Target, an HTH hxlR-type domain-containing protein from the Terrabacteria group: MNGNLKEEKKVFAANGIKNTGFYYTKSLIQGKYKLPILYCLQLDGPTRCNELLRKMETATFRSLTKALKELEADGLIIRKDYGEIPPPRVEYSLSERSRSLEPVLDAFCLWGQEHREDAVPMD

Starting minibinder: MSEEEWEEALEAGKRQADKWAEYISKNGVEWTRDDLYDAAVNFFRDYFLGKDVTVKDVLDLGRETSEYLVRQLEERARR

The two are predicted to dock like this:
Amino acid sequence: MNGNLKEEKKVFAANGIKNTGFYYTKSLIQGKYKLPILYCLQLDGPTRCNELLRKMETATFRSLTKALKELEADGLIIRKDYGEIPPPRVEYSLSERSRSLEPVLDAFCLWGQEHREDAVPMD
Amino acid sequence: MSEEEWEEALEAGKRQADKWAEYISKNGVEWTRDDLYDAAVNFFRDYFLGKDVTVKDVLDLGRETSEYLVRQLEERARR
């Protein structure tokens, strides 16, 4: 199926939101930690486990490791073991598949940069 | 985490560190403190998989275990 935004409107009208490309992308990256993990790896490149954990230090460990496992299972990150000799050496990186998501991550950042000062604080 | 959970985890980490120290010393493997820290953190990542602990506790246990590992390696090198 080729990407076409006009066709997306037809898909939505005929089959509902769950059959749209928008919903698919959402399902891959939703949750508290998936987008932050992907973004950290985009900015820093291949990252050692301790460095990634340090950037998420206030997170619950269960939630963070669940997100990492899901991203790996969906083919969005790669856990690479460099060490055949103790001590083990492991890095996380974006997969080829997730490199095509980088413009989406950039759009998140740019929109946020532009609009974070539009918010009206309530007491 | 409870003090008991912390001490149990640290003991497990030290047992693993002893195995690494023996291998590294016997085979003359080069090491850096950063590599040992990361290895210790990876051990606790697996040790606590699926459990309700904080990322900070995992990192702190990794630091303490890696410091223990460094001491073991330096001691073995003097022998």

The structures and binding effects described here, however plausible, were computed and not measured.

## Mutant 1: V29A/D38N

In the starting design, the first template, binder V29 grazed target P86, while binder D38 formed a salt bridge with target R48 and hydrogen bonds with target N50. With V29A/D38N, the complex was predicted to remain about as stable, and the template was kept. N38 lost those bonds but hydrogen-bonded to the backbone of target V90, and binder D35 gained a salt bridge with target R89, possibly in compensation.

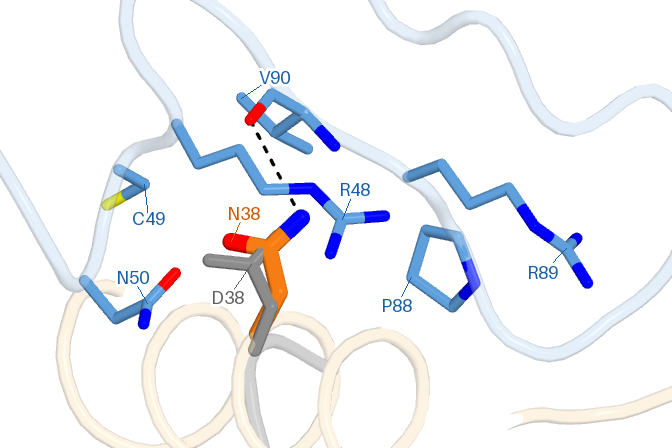
D38N, with the old side chain in gray, the new one in orange and target residues including R48, N50 and V90 in blue. Only one of the repeated predictions is pictured each time, with dashes for its possible hydrogen bonds; the description keeps to bonds found in a majority of the models.

## Mutant 2: W20T/L59E

Binder W20, in helix 1, rested on target P86 and P88; binder L59, in helix 3, contacted target N50, L53 and R54. Together, the mutations greatly weakened predicted binding. No reliable pose emerged. Both removed hydrophobic surface, a likely cause, although their effects were not separated.

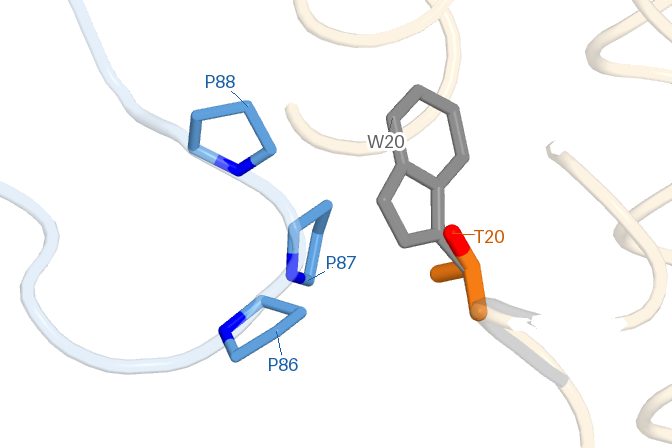
W20T overlaid on the template pose, beside target P86, P87 and P88.

## Mutant 3: V41A/T54S/V55D

Binder V41 lay against target N50, binder T54 brushed target F61, and binder V55 met target L53, E57 and F61. In this variant, the modelled interaction was much weaker, and the binder could not be placed with confidence. V55D may have contributed by putting a negative charge among nonpolar side chains and near target E57.

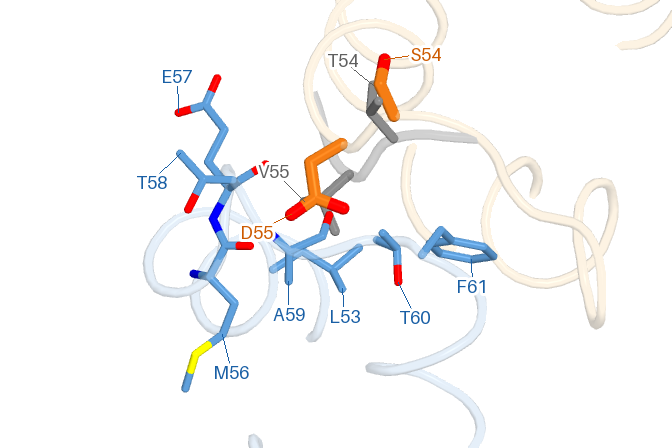
V55D and T54S overlaid on the template pose, near target L53, E57 and F61.

## Mutant 4: D38L

Binder D38, in helix 2, made polar bonds to target R48 and N50. The computed verdict on D38L was a large loss, with no dependable pose. Since asparagine had been tolerated in mutant 1, the site probably needed hydrogen bonding, which a leucine side chain cannot supply, more than charge itself.

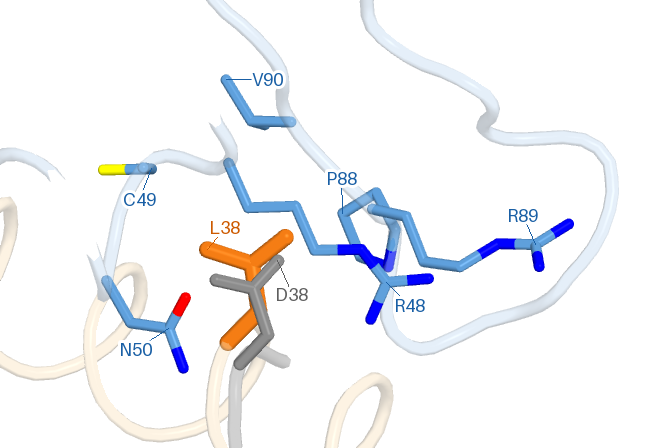
D38L beside target R48, C49 and N50.

## Mutant 5: V55Y/L59N

Binder V55 and L59, a turn apart in helix 3, together covered target L53 and its neighbours. Owing to V55Y/L59N, the complex was predicted to weaken sharply, and its geometry was uncertain. Tyrosine may have been too bulky, asparagine too polar, or both.

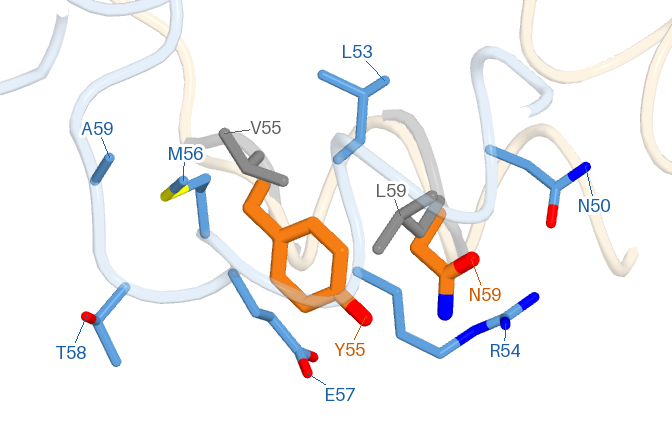
V55Y and L59N overlaid on the template pose, near target L53, R54 and E57.

## Mutant 6: D52P/L59P

Binder loop residue D52 formed a salt bridge with target R62, and binder L59 lay against target N50, L53 and R54. The two prolines greatly reduced expected binding and left no trustworthy pose. Loss of the loop's charge and distortion of helix 3 by proline were both plausible causes.

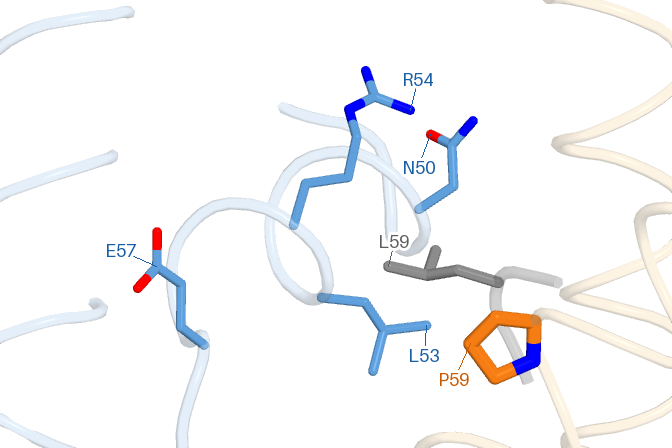
L59P beside target N50, L53, R54 and E57.

## Mutant 7: V29M

Binder V29, in the loop after helix 1, made only glancing contact with target P86. In the V29M variant, the predicted interaction was weakened. M29 skimmed target I85 and P86, and binder D38 lost its salt bridge with target R48. Mutant 1 had tolerated losing that bridge, so the contacts did not fully explain the result.

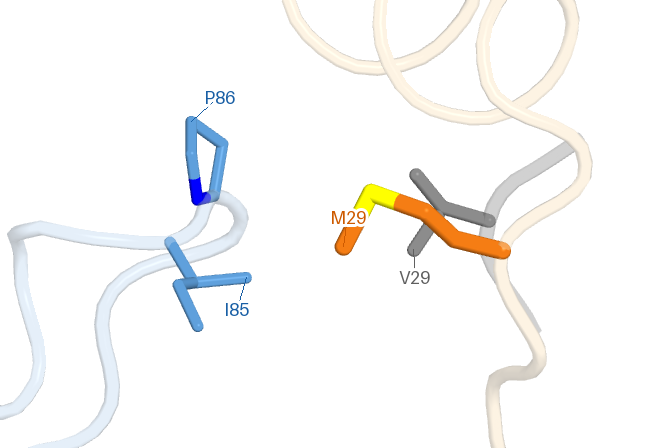
V29M beside target I85 and P86.

## Mutant 8: N42D/V53K/K56E

Binder N42 contacted target C49 and V90, binder V53 held target F61 through packing and a backbone hydrogen bond, and binder K56 lay along target E57. The predicted result was a large loss, without a credible binding arrangement. Possible causes included a charge beside the ring of target F61 and repulsion between binder E56 and target E57.

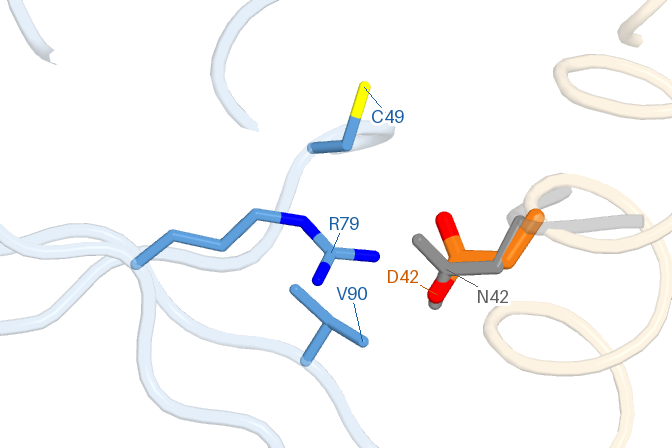
N42D beside target C49, R79 and V90.

## Mutant 9: Y23V/A39R

Both binder positions faced the target's proline-rich loop: Y23 touched target I85 and P86, and A39 touched target P87 and P88. Owing to Y23V/A39R, the modelled complex weakened severely, and no pose was convincing. Valine probably covered less of the loop, while arginine may not have fitted the space occupied by alanine.

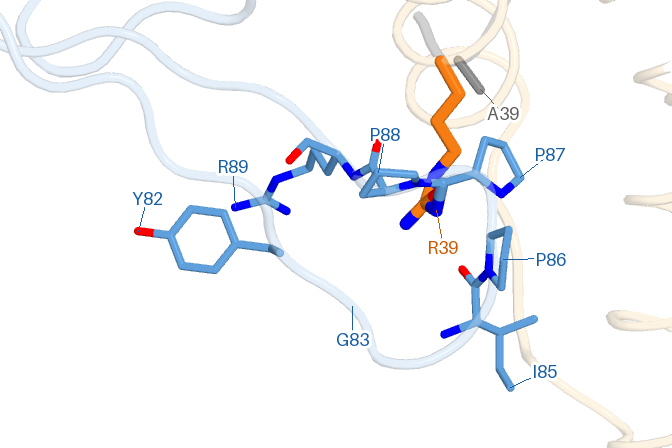
A39R beside the target loop containing I85, P86, P87 and P88.

## Mutant 10: R45Y

Binder R45, in helix 2, contacted target C49 and F61 and hydrogen-bonded to target Y92, but sat near the like charge of target R79. R45Y strengthened predicted binding, and this mutant became the template. Y45 gave up the hydrogen bond, kept the packing and also reached target T65 and L68; binder N42 lost contact with target C49. The gain likely reflected relief of charge repulsion and better filling of a largely nonpolar site.

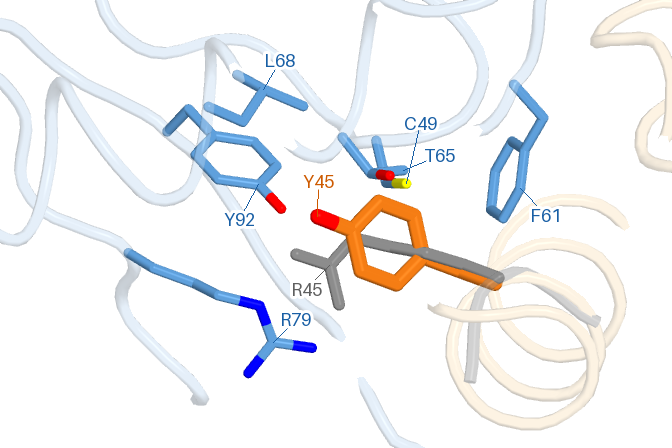
R45Y among target C49, F61, T65, L68, R79 and Y92.

## Mutant 11: Y45F/K51Y

Binder Y45 sat against target C49, F61, T65 and L68, while binder loop residue K51 grazed target F61 and R62. In the Y45F/K51Y variant, the predicted interaction was roughly preserved, and neither mutation was carried forward. Both new residues reproduced the old contacts, suggesting that the ring at position 45 mattered more than its hydroxyl.

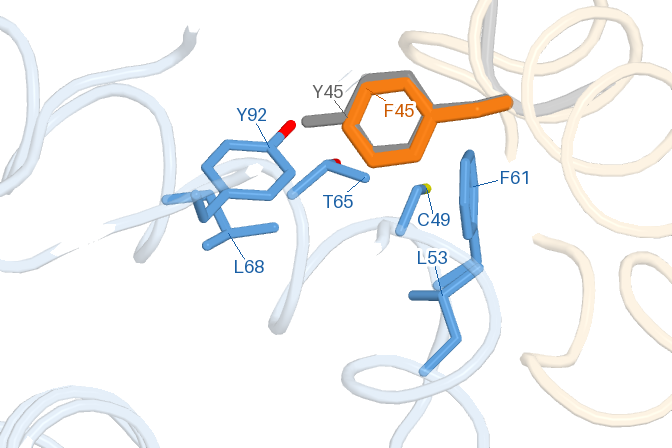
Y45F among target C49, F61, T65 and L68.

## Mutant 12: Y37Q/T54W

Binder Y37, in helix 2, leaned on target N50, and binder loop residue T54 scarcely reached target A59 and F61. The computed verdict was a gain, and both mutations entered the template. W54 lay across target A59 and T60, binder K56 gained a backbone hydrogen bond with target E57, and binder N42 regained target C49. Q37 only brushed target N50, to which binder D38 lost a hydrogen bond. The broad indole ring plausibly outweighed these losses, although T54W was not tested alone.

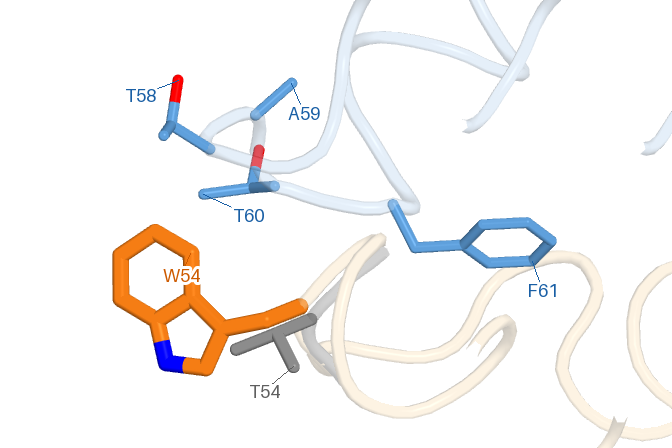
T54W beside target T58, A59, T60 and F61.

## Mutant 13: Q37R/V55A

Binder Q37 lightly touched target N50, whereas binder V55 was now nestled among target L53, M56, E57, A59, F61 and L64. Owing to Q37R/V55A, the complex was predicted to be much weaker. R37 remained peripheral, and A55 kept only its contact with target E57 and a backbone hydrogen bond to target A59. The salt bridge from binder D38 to target R48 also disappeared. An underfilled hydrophobic pocket was a likely cause, though the added positive charge may have contributed.

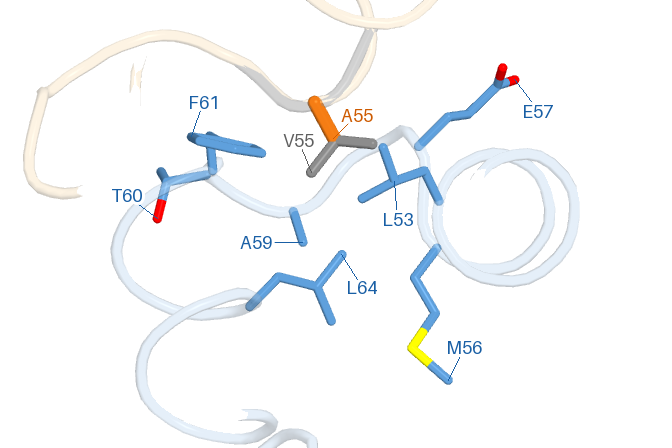
V55A among target L53, M56, E57, A59, F61 and L64.

## Mutant 14: N42A/F48L/L69F

Binder N42 contacted target C49 and V90, binder F48 met target F61, and binder L69 had no consistent target contact. The combination strengthened predicted binding and became the template. A42 made only slight contact with the same neighbours, L48 stayed on target F61, and F69 found no steady partner. Elsewhere, binder D46 gained a salt bridge with target R79, and binder V58 reached target L53. Smaller side chains on helix 2 may have let the binder settle more favorably, but no single mutation could be credited.

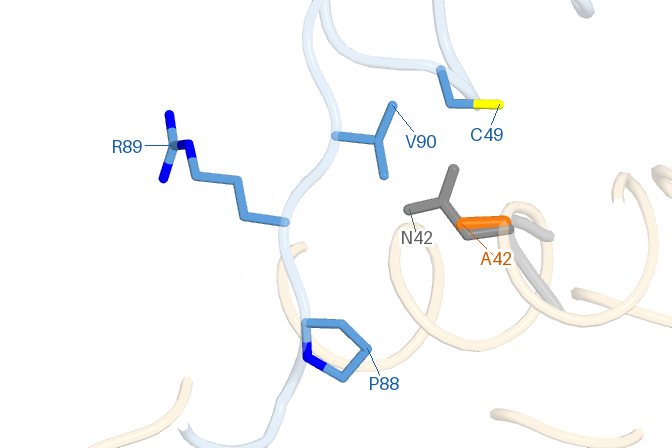
N42A beside target C49, P88, R89 and V90.

## Mutant 15: Y45R/L48F/W54T

These mutations restored starting residues. Binder Y45 had contacted target C49, L53, F61, T65 and L68, binder L48 had touched target F61, and binder W54 had covered target A59 and T60. In this variant, the computed interaction was greatly weakened. R45 recovered its hydrogen bond to target Y92 but again lay near target R79, which lost its salt bridge with binder D46. F48 still met target F61, which T54 merely grazed. Renewed repulsion and reduced packing were the likely causes, consistent with mutants 10 and 12.

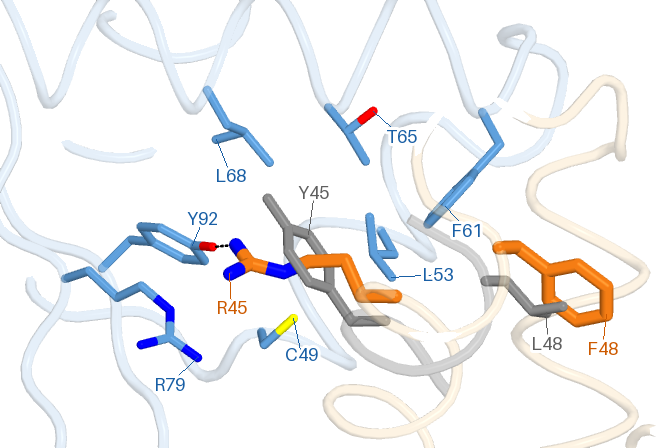
Y45R and L48F near target F61, R79 and Y92.

## Mutant 16: A39L

Binder A39, in helix 2, sat against target P87 and P88. The predicted result of A39L was a loss. L39 kept both contacts, and others appeared, including a salt bridge from binder D35 to target R89. However, binder W20 lost target P86 and P88, and binder Y23 lost target P86. The larger side chain probably wedged the target loop away from helix 1.

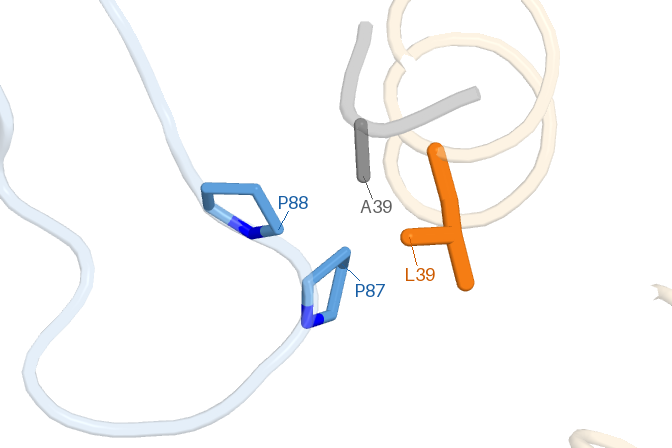
A39L beside target P87 and P88.

## Final design and target preferences

The best design was mutant 14, which carried Y37Q/N42A/R45Y/F48L/T54W/L69F and was predicted to bind far better than the start, with a confidently modelled interface.

Final sequence: MSEEEWEEALEAGKRQADKWAEYISKNGVEWTRDDLQDAAVAFFYDYLLGKDVWVKDVLDLGRETSEYFVRQLEERARR

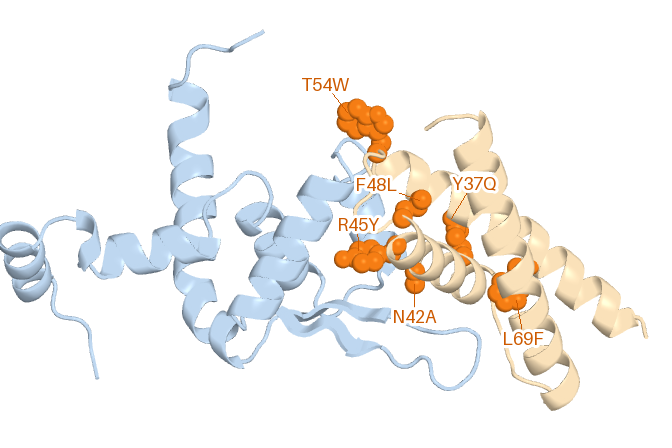
The final complex, with the target in pale blue, the binder in pale orange and side chains that differ from the start as orange spheres.

The predictions favored hydrophobic coverage of the surface around target L53 and F61. On the binder, this meant an aromatic ring at position 45, valine at 55 and leucine at 59, with tryptophan at 54 extending over target A59 and T60. The target's proline-rich loop was best matched by the binder's aromatic W20 and Y23 and small A39. Binder position 38 favored a hydrogen-bonding side chain, and binder aspartates paired with target arginines: D35 and D38 with R48, D46 with R79, and D52 with R62. Of these positions, only 38, 39 and 45 were mutated alone, so the other preferences were less certain.

The predictions disfavored positive charge near target R79, bulk at binder position 39, leucine at 38, a smaller, charged or much larger residue at 55, and polar residues or proline at 59.